Biochemist: The target is a bacterial oxygen-insensitive NAD(P)H nitroreductase: MKTISEAMNWRYSTKDFDPNKKISTEDFEQLKDILHLQASSINIQPWHYIIADDDAGKARIAKGAIDVFEMNKNKILDCSHVVLFCTRVHADDEYLQTLLEQEDKDGRFQDEDQKQQMHEGRKFFLGLHRFNMLDEAHWMSKQVYLSMGALLLGAAQLGIDAVPMEGLVTEKIDEEFGLCEKGYTTIGAVSLGYRSDEDYNADLPKSRLPQQTIFSKA

The starting design is a 68-residue minibinder: NPYRAQVDRLDRQIDSLRPQIARVKREREEGDDDADAELFRLQMEQFRALFLKQFYRPDLLSDEMAAR

In silico complex, binder last:
Amino acid sequence: MKTISEAMNWRYSTKDFDPNKKISTEDFEQLKDILHLQASSINIQPWHYIIADDDAGKARIAKGAIDVFEMNKNKILDCSHVVLFCTRVHADDEYLQTLLEQEDKDGRFQDEDQKQQMHEGRKFFLGLHRFNMLDEAHWMSKQVYLSMGALLLGAAQLGIDAVPMEGLVTEKIDEEFGLCEKGYTTIGAVSLGYRSDEDYNADLPKSRLPQQTIFSKA
Amino acid sequence: NPYRAQVDRLDRQIDSLRPQIARVKREREEGDDDADAELFRLQMEQFRALFLKQFYRPDLLSDEMAAR
Repeated sequence: MKTISEAMNWRYSTKDFDPNKKISTEDFEQLKDILHLQASSINIQPWHYIIADDDAGKARIAKGAIDVFEMNKNKILDCSHVVLFCTRVHADDEYLQTLLEQEDKDGRFQDEDQKQQMHEGRKFFLGLHRFNMLDEAHWMSKQVYLSMGALLLGAAQLGIDAVPMEGLVTEKIDEEFGLCEKGYTTIGAVSLGYRSDEDYNADLPKSRLPQQTIFSKA
Repeated sequence: NPYRAQVDRLDRQIDSLRPQIARVKREREEGDDDADAELFRLQMEQFRALFLKQFYRPDLLSDEMAAR
């Protein structure tokens, strides 16, 4: 397994996958752990993931790789696994109660007062996004992007190539999977697999701003 | 809903651009020298419209669910 620095230097945005190379079940289960155990603001966990690992499932996701996003189609069709990243768009009272009940079951609370304090605190913070900042869905999508970033590093540490994609017609994908009726919308996808010999981007040097531009000492 | 009129306008633009792009792609395959510039312009307009719609849509969906 690569170190963090080795993984970050090794990875790039994969443009061409080898369709004959598949991620092992063992490795993919580790990637799912990243997505499952991800941190989120107030533990809101707004993510929903759809995984495609065969031609039929990948073709369903590829329905969003149309119009100006057609360049993403082969990244979806040729990779080993596609993870579609979806966000909840509205966290209603039923959903918040579901979170609270799960946390109680897992032993997060010492007593009913602590449990109720968490519930009221979460409702208050969510209320600021919903009623004051007017950004509930956007704020929740930020939480889902945390899981996407973690997936890219974890894949690289396992020697798995990956490319994140926001360039999809998300309404087409939402329709295909009935996501809006379930309270979700697509925000992006990650294709996972192994680069082909034809991947032109594999040979380009990495380009980043100098460290002194992006770091400051407190 | 403050986003519905915006999304509806963008949808009409996206829909109207599709046949125009298809036409210009055929003209390019038939050797029309001006087709590349026109195709680029149309695709950038479609990209802009899709991009804006997809930033408004999550908030639109959120507002509609809250109203239920």

How does it sit on the target?

Structural biologist: Every structure and binding effect here is computed rather than measured. The binder lies against the target mainly through its second helix. Its Phe47 and Leu50 cover the target's loop residues Val68, Phe69 and Val169, and its Gln54 hydrogen-bonds to the target backbone. Its Lys53 and Arg57 meet an acidic patch formed by target Glu171 and Asp174. Farther along, binder Pro58, Leu61, Ser62 and Met65 rest on a surface that includes target Val89, His90, Cys180 and Thr185. From the first helix, binder Arg18 pairs with target Asp67, while binder Asp11 lies near the similarly charged target Glu171.

Biochemist: True or false: F47Q strengthens binding to the target.

Structural biologist: False; predicted binding gets weaker, so the starting design stays. Binder Phe47 lies against target Val68 and Phe69, whereas glutamine keeps only the Phe69 contact, and the binder sits differently. A polar amide probably covers this greasy loop less well than an aromatic ring.

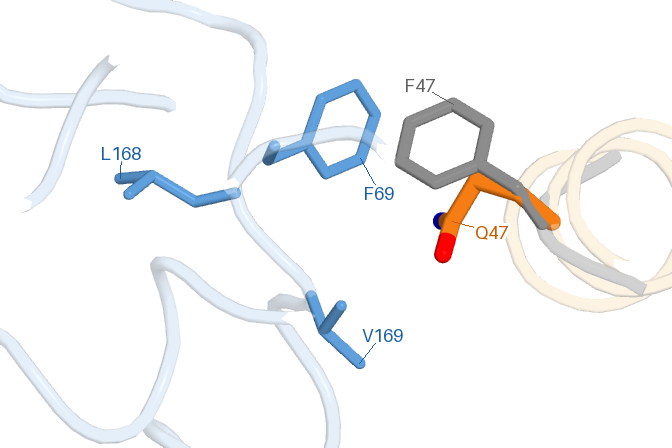
F47Q near target Phe69, Leu168 and Val169, with the old binder laid onto the new pose, the old side chain gray, the new one orange and target residues blue. Each close-up shows one of several predicted models, with close polar atoms joined by dashes; the text goes by what most predictions agree on, which may be fewer bonds.

Biochemist: Would R18N strengthen the binder's grip?

Structural biologist: No, it is predicted to weaken the grip greatly. Binder Arg18 forms a salt bridge with target Asp67, and with asparagine there the binder has no reliable placement. Asparagine is short and neutral, so it presumably lacks both the reach and the charge for that pairing.

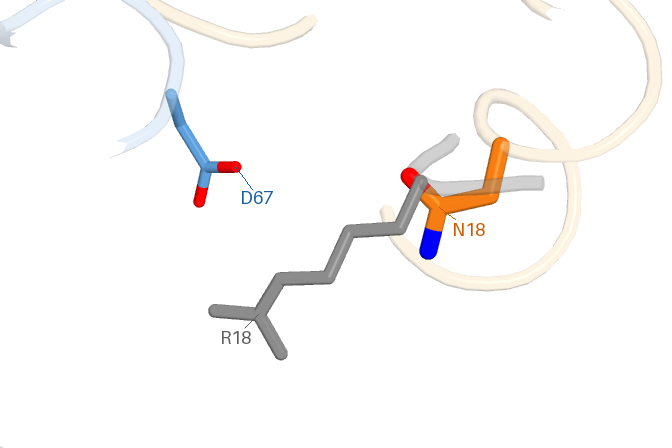
R18N beside target Asp67.

Biochemist: Describe how the F51M mutant binds compared with the running best.

Structural biologist: It is predicted to bind more tightly, and becomes the running best. Binder Phe51, on the second helix, has no consistent target contact, while methionine just grazes target Phe69 and Glu166. A flexible chain may fit there more easily, but such faint contacts don't really explain the gain.

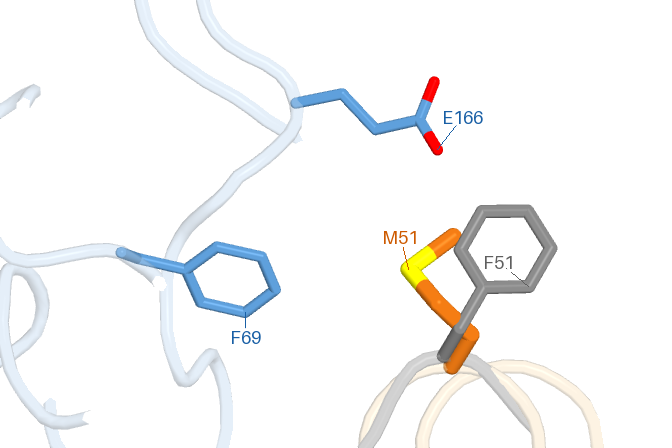
F51M with target Phe69 and Glu166.

Biochemist: Does R57A make this a better or a worse binder?

Structural biologist: A far worse binder, by prediction. Binder Arg57 lies along target Glu171, forms a salt bridge with Asp174 and hydrogen-bonds to Thr185. Alanine's methyl group offers neither charge nor hydrogen bonding, which is probably why the mutant finds no convincing way to dock.

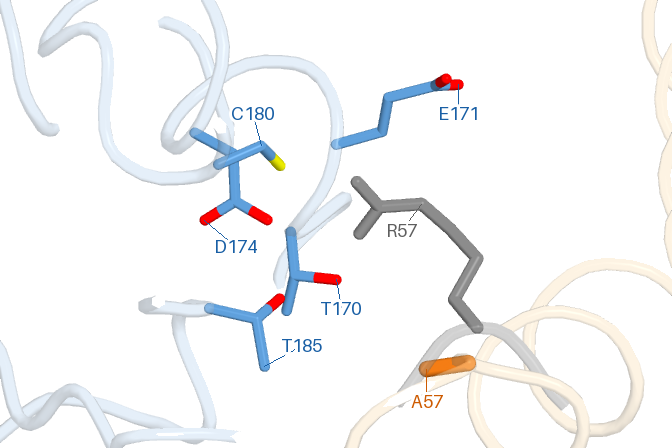
R57A laid onto the earlier design's pose, with target Glu171, Asp174 and Thr185.

Biochemist: True or false: L61D strengthens binding.

Structural biologist: False; computed binding gets much weaker. Binder Leu61 nestles against target Val89, Cys180 and Thr185, but with aspartate the binder's position becomes uncertain. Pressing a carboxylate onto this largely nonpolar patch would likely strip away its water with little in return.

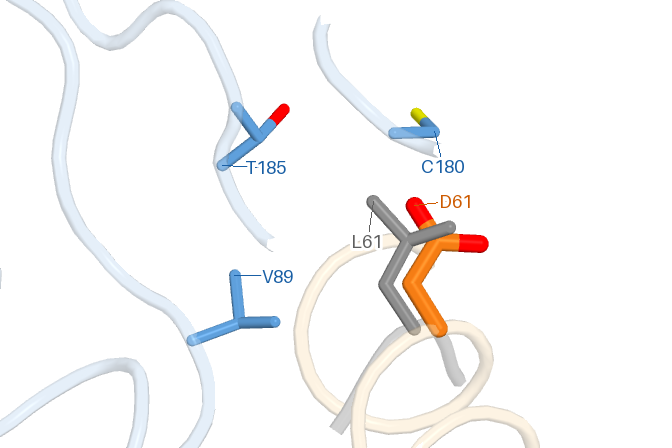
L61D with target Val89, Cys180 and Thr185.

Biochemist: Would R18E tighten the hold on the target?

Structural biologist: No, the modelled hold is far weaker. The salt bridge to target Asp67 gives way to a potential repulsion between acids, and no trustworthy arrangement emerges. Since neutral asparagine also fares badly, losing the binder's arginine may be enough to explain both results.

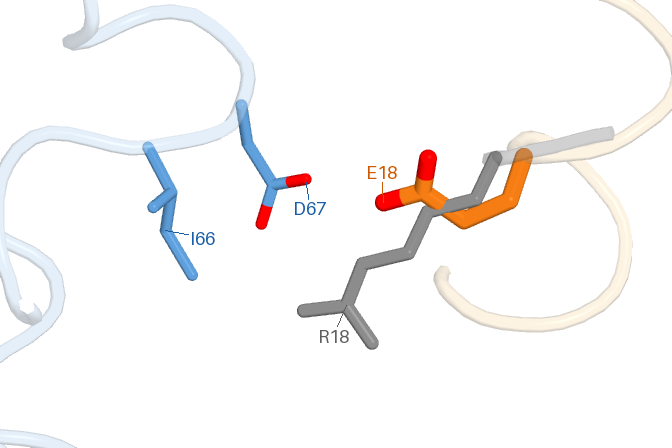
R18E laid onto the earlier design's pose, with target Ile66 and Asp67.

Biochemist: How does the D59T mutant compare with the running best?

Structural biologist: It is expected to bind more tightly, so the running best is now F51M+D59T. Binder Asp59 only brushes target Leu134, Ala137 and His138, and threonine brushes just Ala137 and His138. Binder Leu61 also loses its contact with target Thr185. Removing a charge beside this target helix may help, but the contacts leave the improvement unexplained.

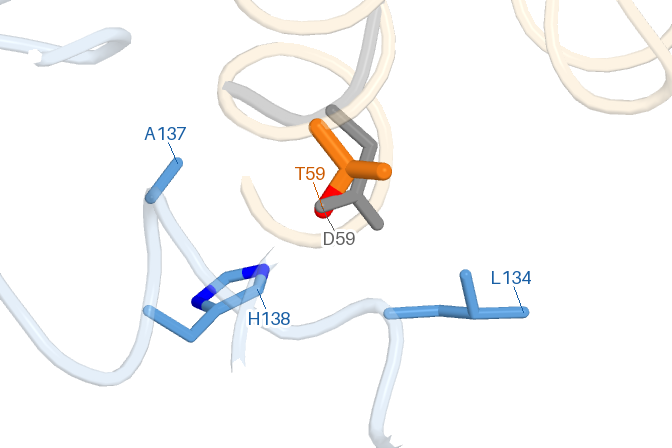
D59T near target Leu134, Ala137 and His138.

Biochemist: Is the binder better or worse with R57K?

Structural biologist: Worse, in the prediction. Lysine keeps the salt bridge to target Asp174, but gives up arginine's packing and salt bridge with target Glu171 and its hydrogen bond to Thr185. Binder Arg18 also ends up near the positive target Lys172. Charge alone seems insufficient here; arginine's broad guanidinium group can engage several partners at once.

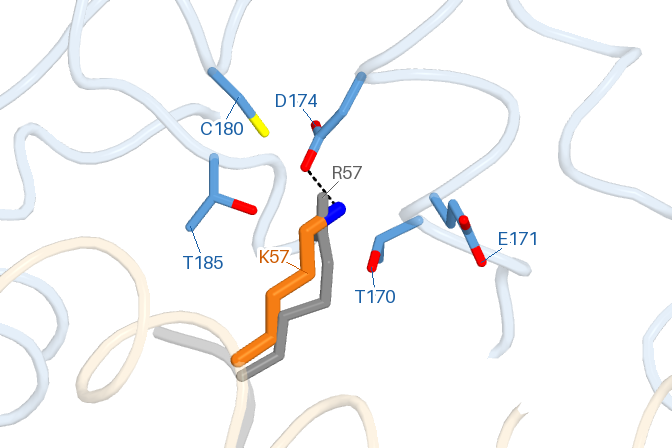
R57K with target Glu171, Asp174 and Thr185.

Biochemist: True or false: Q54F improves binding to the target.

Structural biologist: False; predicted binding weakens. Binder Gln54 hydrogen-bonds to the backbone of target Leu168 and Thr170. Phenylalanine still touches Thr170 and reaches target Ile187, and binder Leu61 regains target Thr185, but those hydrogen bonds are gone. The extra packing apparently cannot repay leaving polar backbone groups without a partner.

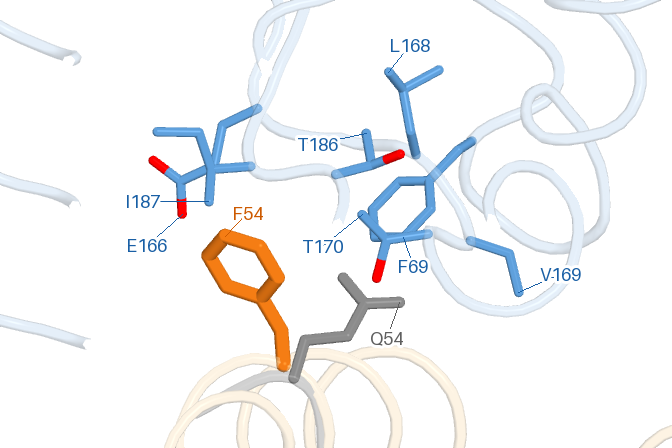
Q54F with target Leu168, Thr170, Ile187 and their neighbours.

Biochemist: Would S62V strengthen the grip?

Structural biologist: No, it weakens the computed grip. Binder Ser62 sits against target Val89 and hydrogen-bonds to its backbone. Valine contacts target Val89 and His90, and binder Leu61 again picks up target Thr185, but valine has no hydroxyl. That backbone hydrogen bond seems to be worth more than the added surface.

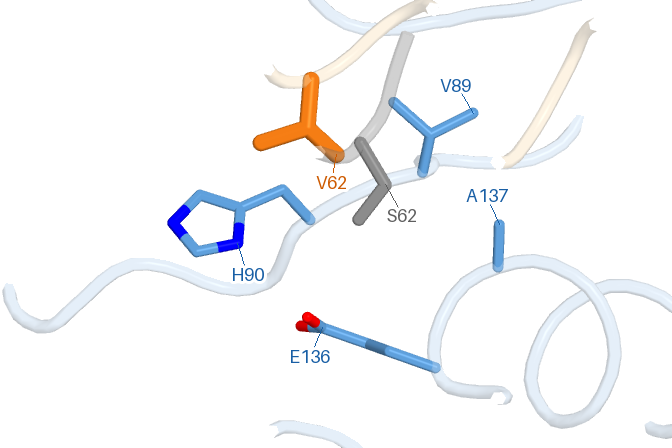
S62V with target Val89, His90, Glu136 and Ala137.

Biochemist: Describe how the P58L mutant binds relative to the running best.

Structural biologist: It binds more tightly in the prediction, and the replacement is kept, giving F51M+P58L+D59T. Binder Pro58 touches target His138 and Thr185, whereas leucine settles against Ala137 and His138. Elsewhere, binder Thr59 gains a hydrogen bond to target His138, binder Leu61 meets target Thr185, and binder Ala66 meets target His90. Leucine may fit this surface better, and removing proline may let the helix seat more evenly; this mutant cannot separate those effects.

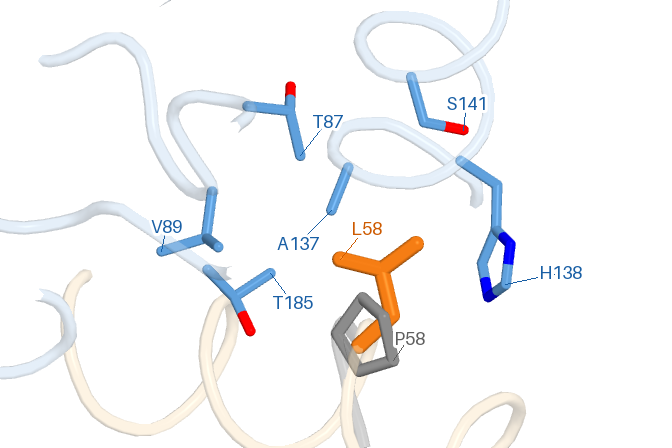
P58L with target Ala137, His138, Thr185 and nearby residues.

Biochemist: Does R57G turn this into a better or a worse binder?

Structural biologist: A worse one, as modelled. Glycine makes no lasting contact where binder Arg57 engages target Glu171, Asp174 and Thr185, and binder Leu61 slips off Thr185 too. The drop is milder than with alanine, but the surrounding design differs, so it doesn't show that glycine suits the position better.

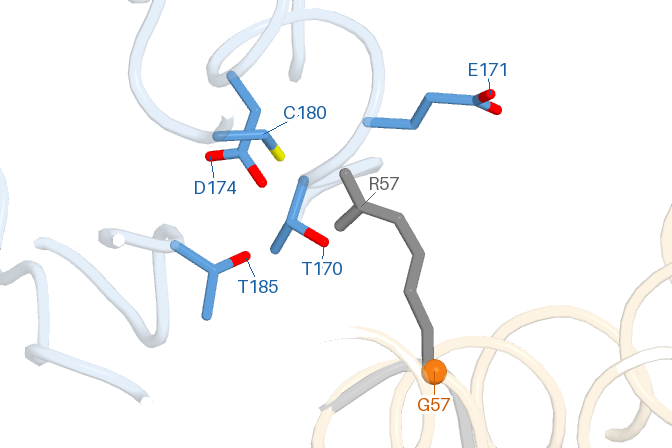
R57G with target Glu171, Asp174 and Thr185.

Biochemist: True or false: L61F strengthens binding.

Structural biologist: False; binding is expected to weaken. Phenylalanine touches target Val89, Cys180 and Thr185 just as binder Leu61 does, so the contacts don't account for the loss. Perhaps a flat, rigid ring matches the patch less well than a branched chain.

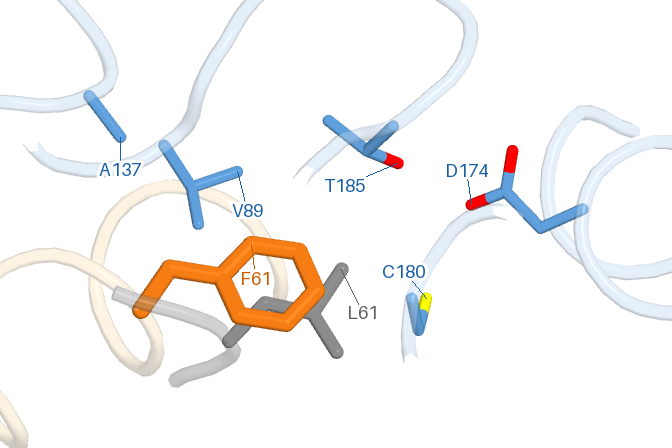
L61F with target Val89, Cys180 and Thr185.

Biochemist: Would L58W give the binder a firmer grip?

Structural biologist: No, the predicted grip is much weaker. Tryptophan keeps leucine's contact with target His138 but trades Ala137 for Ser141, Thr185 and Ile187. Binder Gln54 gains a hydrogen bond to target Thr170 while losing the one to the Leu168 backbone, and binder Gln43 and Gln46 come off target Val68. The bulky ring plausibly wedges the helix out of place, with costs several turns away.

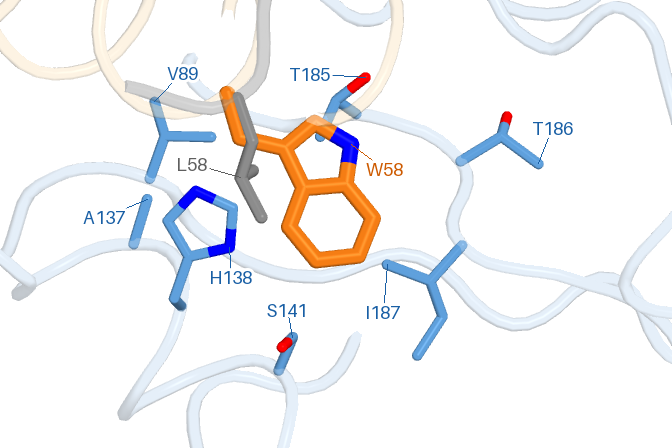
L58W with target Ala137, His138, Ser141, Thr185 and Ile187.

Biochemist: How does the L58H mutant bind compared with the running best?

Structural biologist: More weakly, by prediction. Histidine retains leucine's contacts with target Ala137 and His138 and adds Thr185, yet binder Gln43 and Gln46 again lose target Val68. A ring here may shift the helix, and histidine's polarity may suit the site less well than leucine's hydrocarbon.

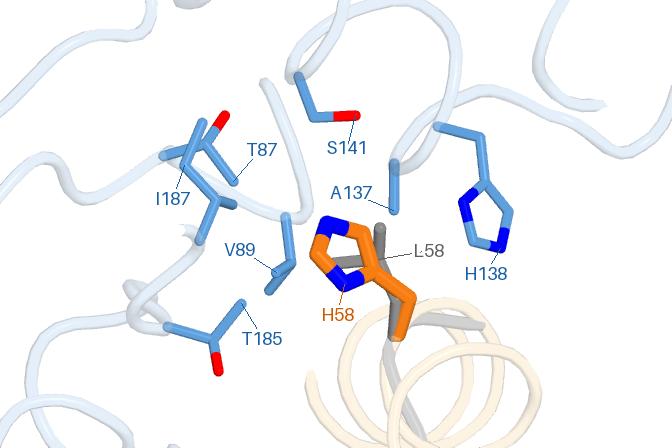
L58H with target Ala137, His138 and Thr185.

Biochemist: Is the S62D mutant a better or a worse binder?

Structural biologist: A worse binder, as computed. Aspartate still touches target Val89, adds contacts with Glu136 and Ala137, and hydrogen-bonds to target His90 and the Ala137 backbone. However, it loses serine's bond to the Val89 backbone and brings negative charge close to Glu136, while binder Ala66 leaves target His90. Repulsion may contribute, but the missing Val89 hydrogen bond is the loss it shares with valine.

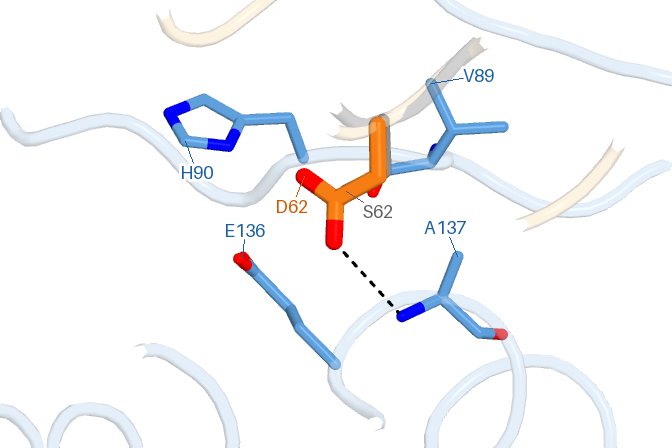
S62D with target Val89, His90, Glu136 and Ala137.

Biochemist: Which design comes out best overall?

Structural biologist: F51M+P58L+D59T, which has a confidently modelled interface and is predicted to bind far better than the starting design. Its sequence is: NPYRAQVDRLDRQIDSLRPQIARVKREREEGDDDADAELFRLQMEQFRALMLKQFYRLTLLSDEMAAR

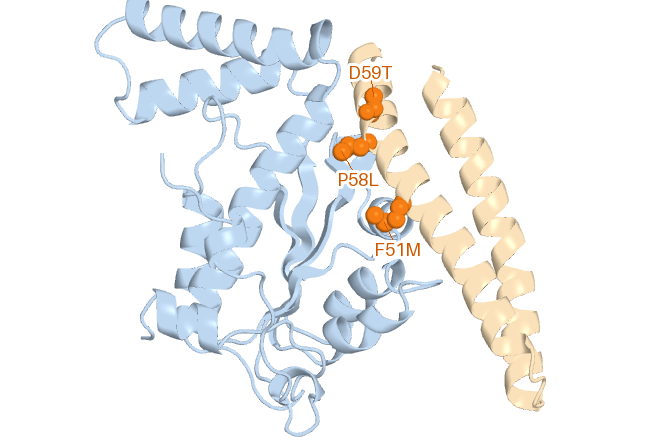
The whole final complex, with the target pale blue, the binder pale orange and the side chains of F51M+P58L+D59T as orange spheres.

Biochemist: What does this target want from a binder?

Structural biologist: The predictions favor a helix that combines hydrophobic packing with precisely placed polar groups. They favor arginine at binder position 18, facing target Asp67, and at position 57, facing target Glu171, Asp174 and Thr185, where even lysine falls short. Binder Gln54 and Ser62 supply hydrogen bonds to the target's loop backbones, which extra packing doesn't appear to replace.

For nonpolar contact, they favor binder Phe47 on target Val68 and Phe69, binder Leu58 on target Ala137 and His138, and binder Leu61 on target Val89, Cys180 and Thr185. Binder Met51 and Thr59 are also preferred, for less certain reasons. The things to avoid in the binder are replacing either arginine, putting an acid at 18, 61 or 62, swapping the ring at 47 for a polar amide, and placing rings at 54, 58 or 61, where a larger side chain gives weaker predicted binding even when it touches more of the target.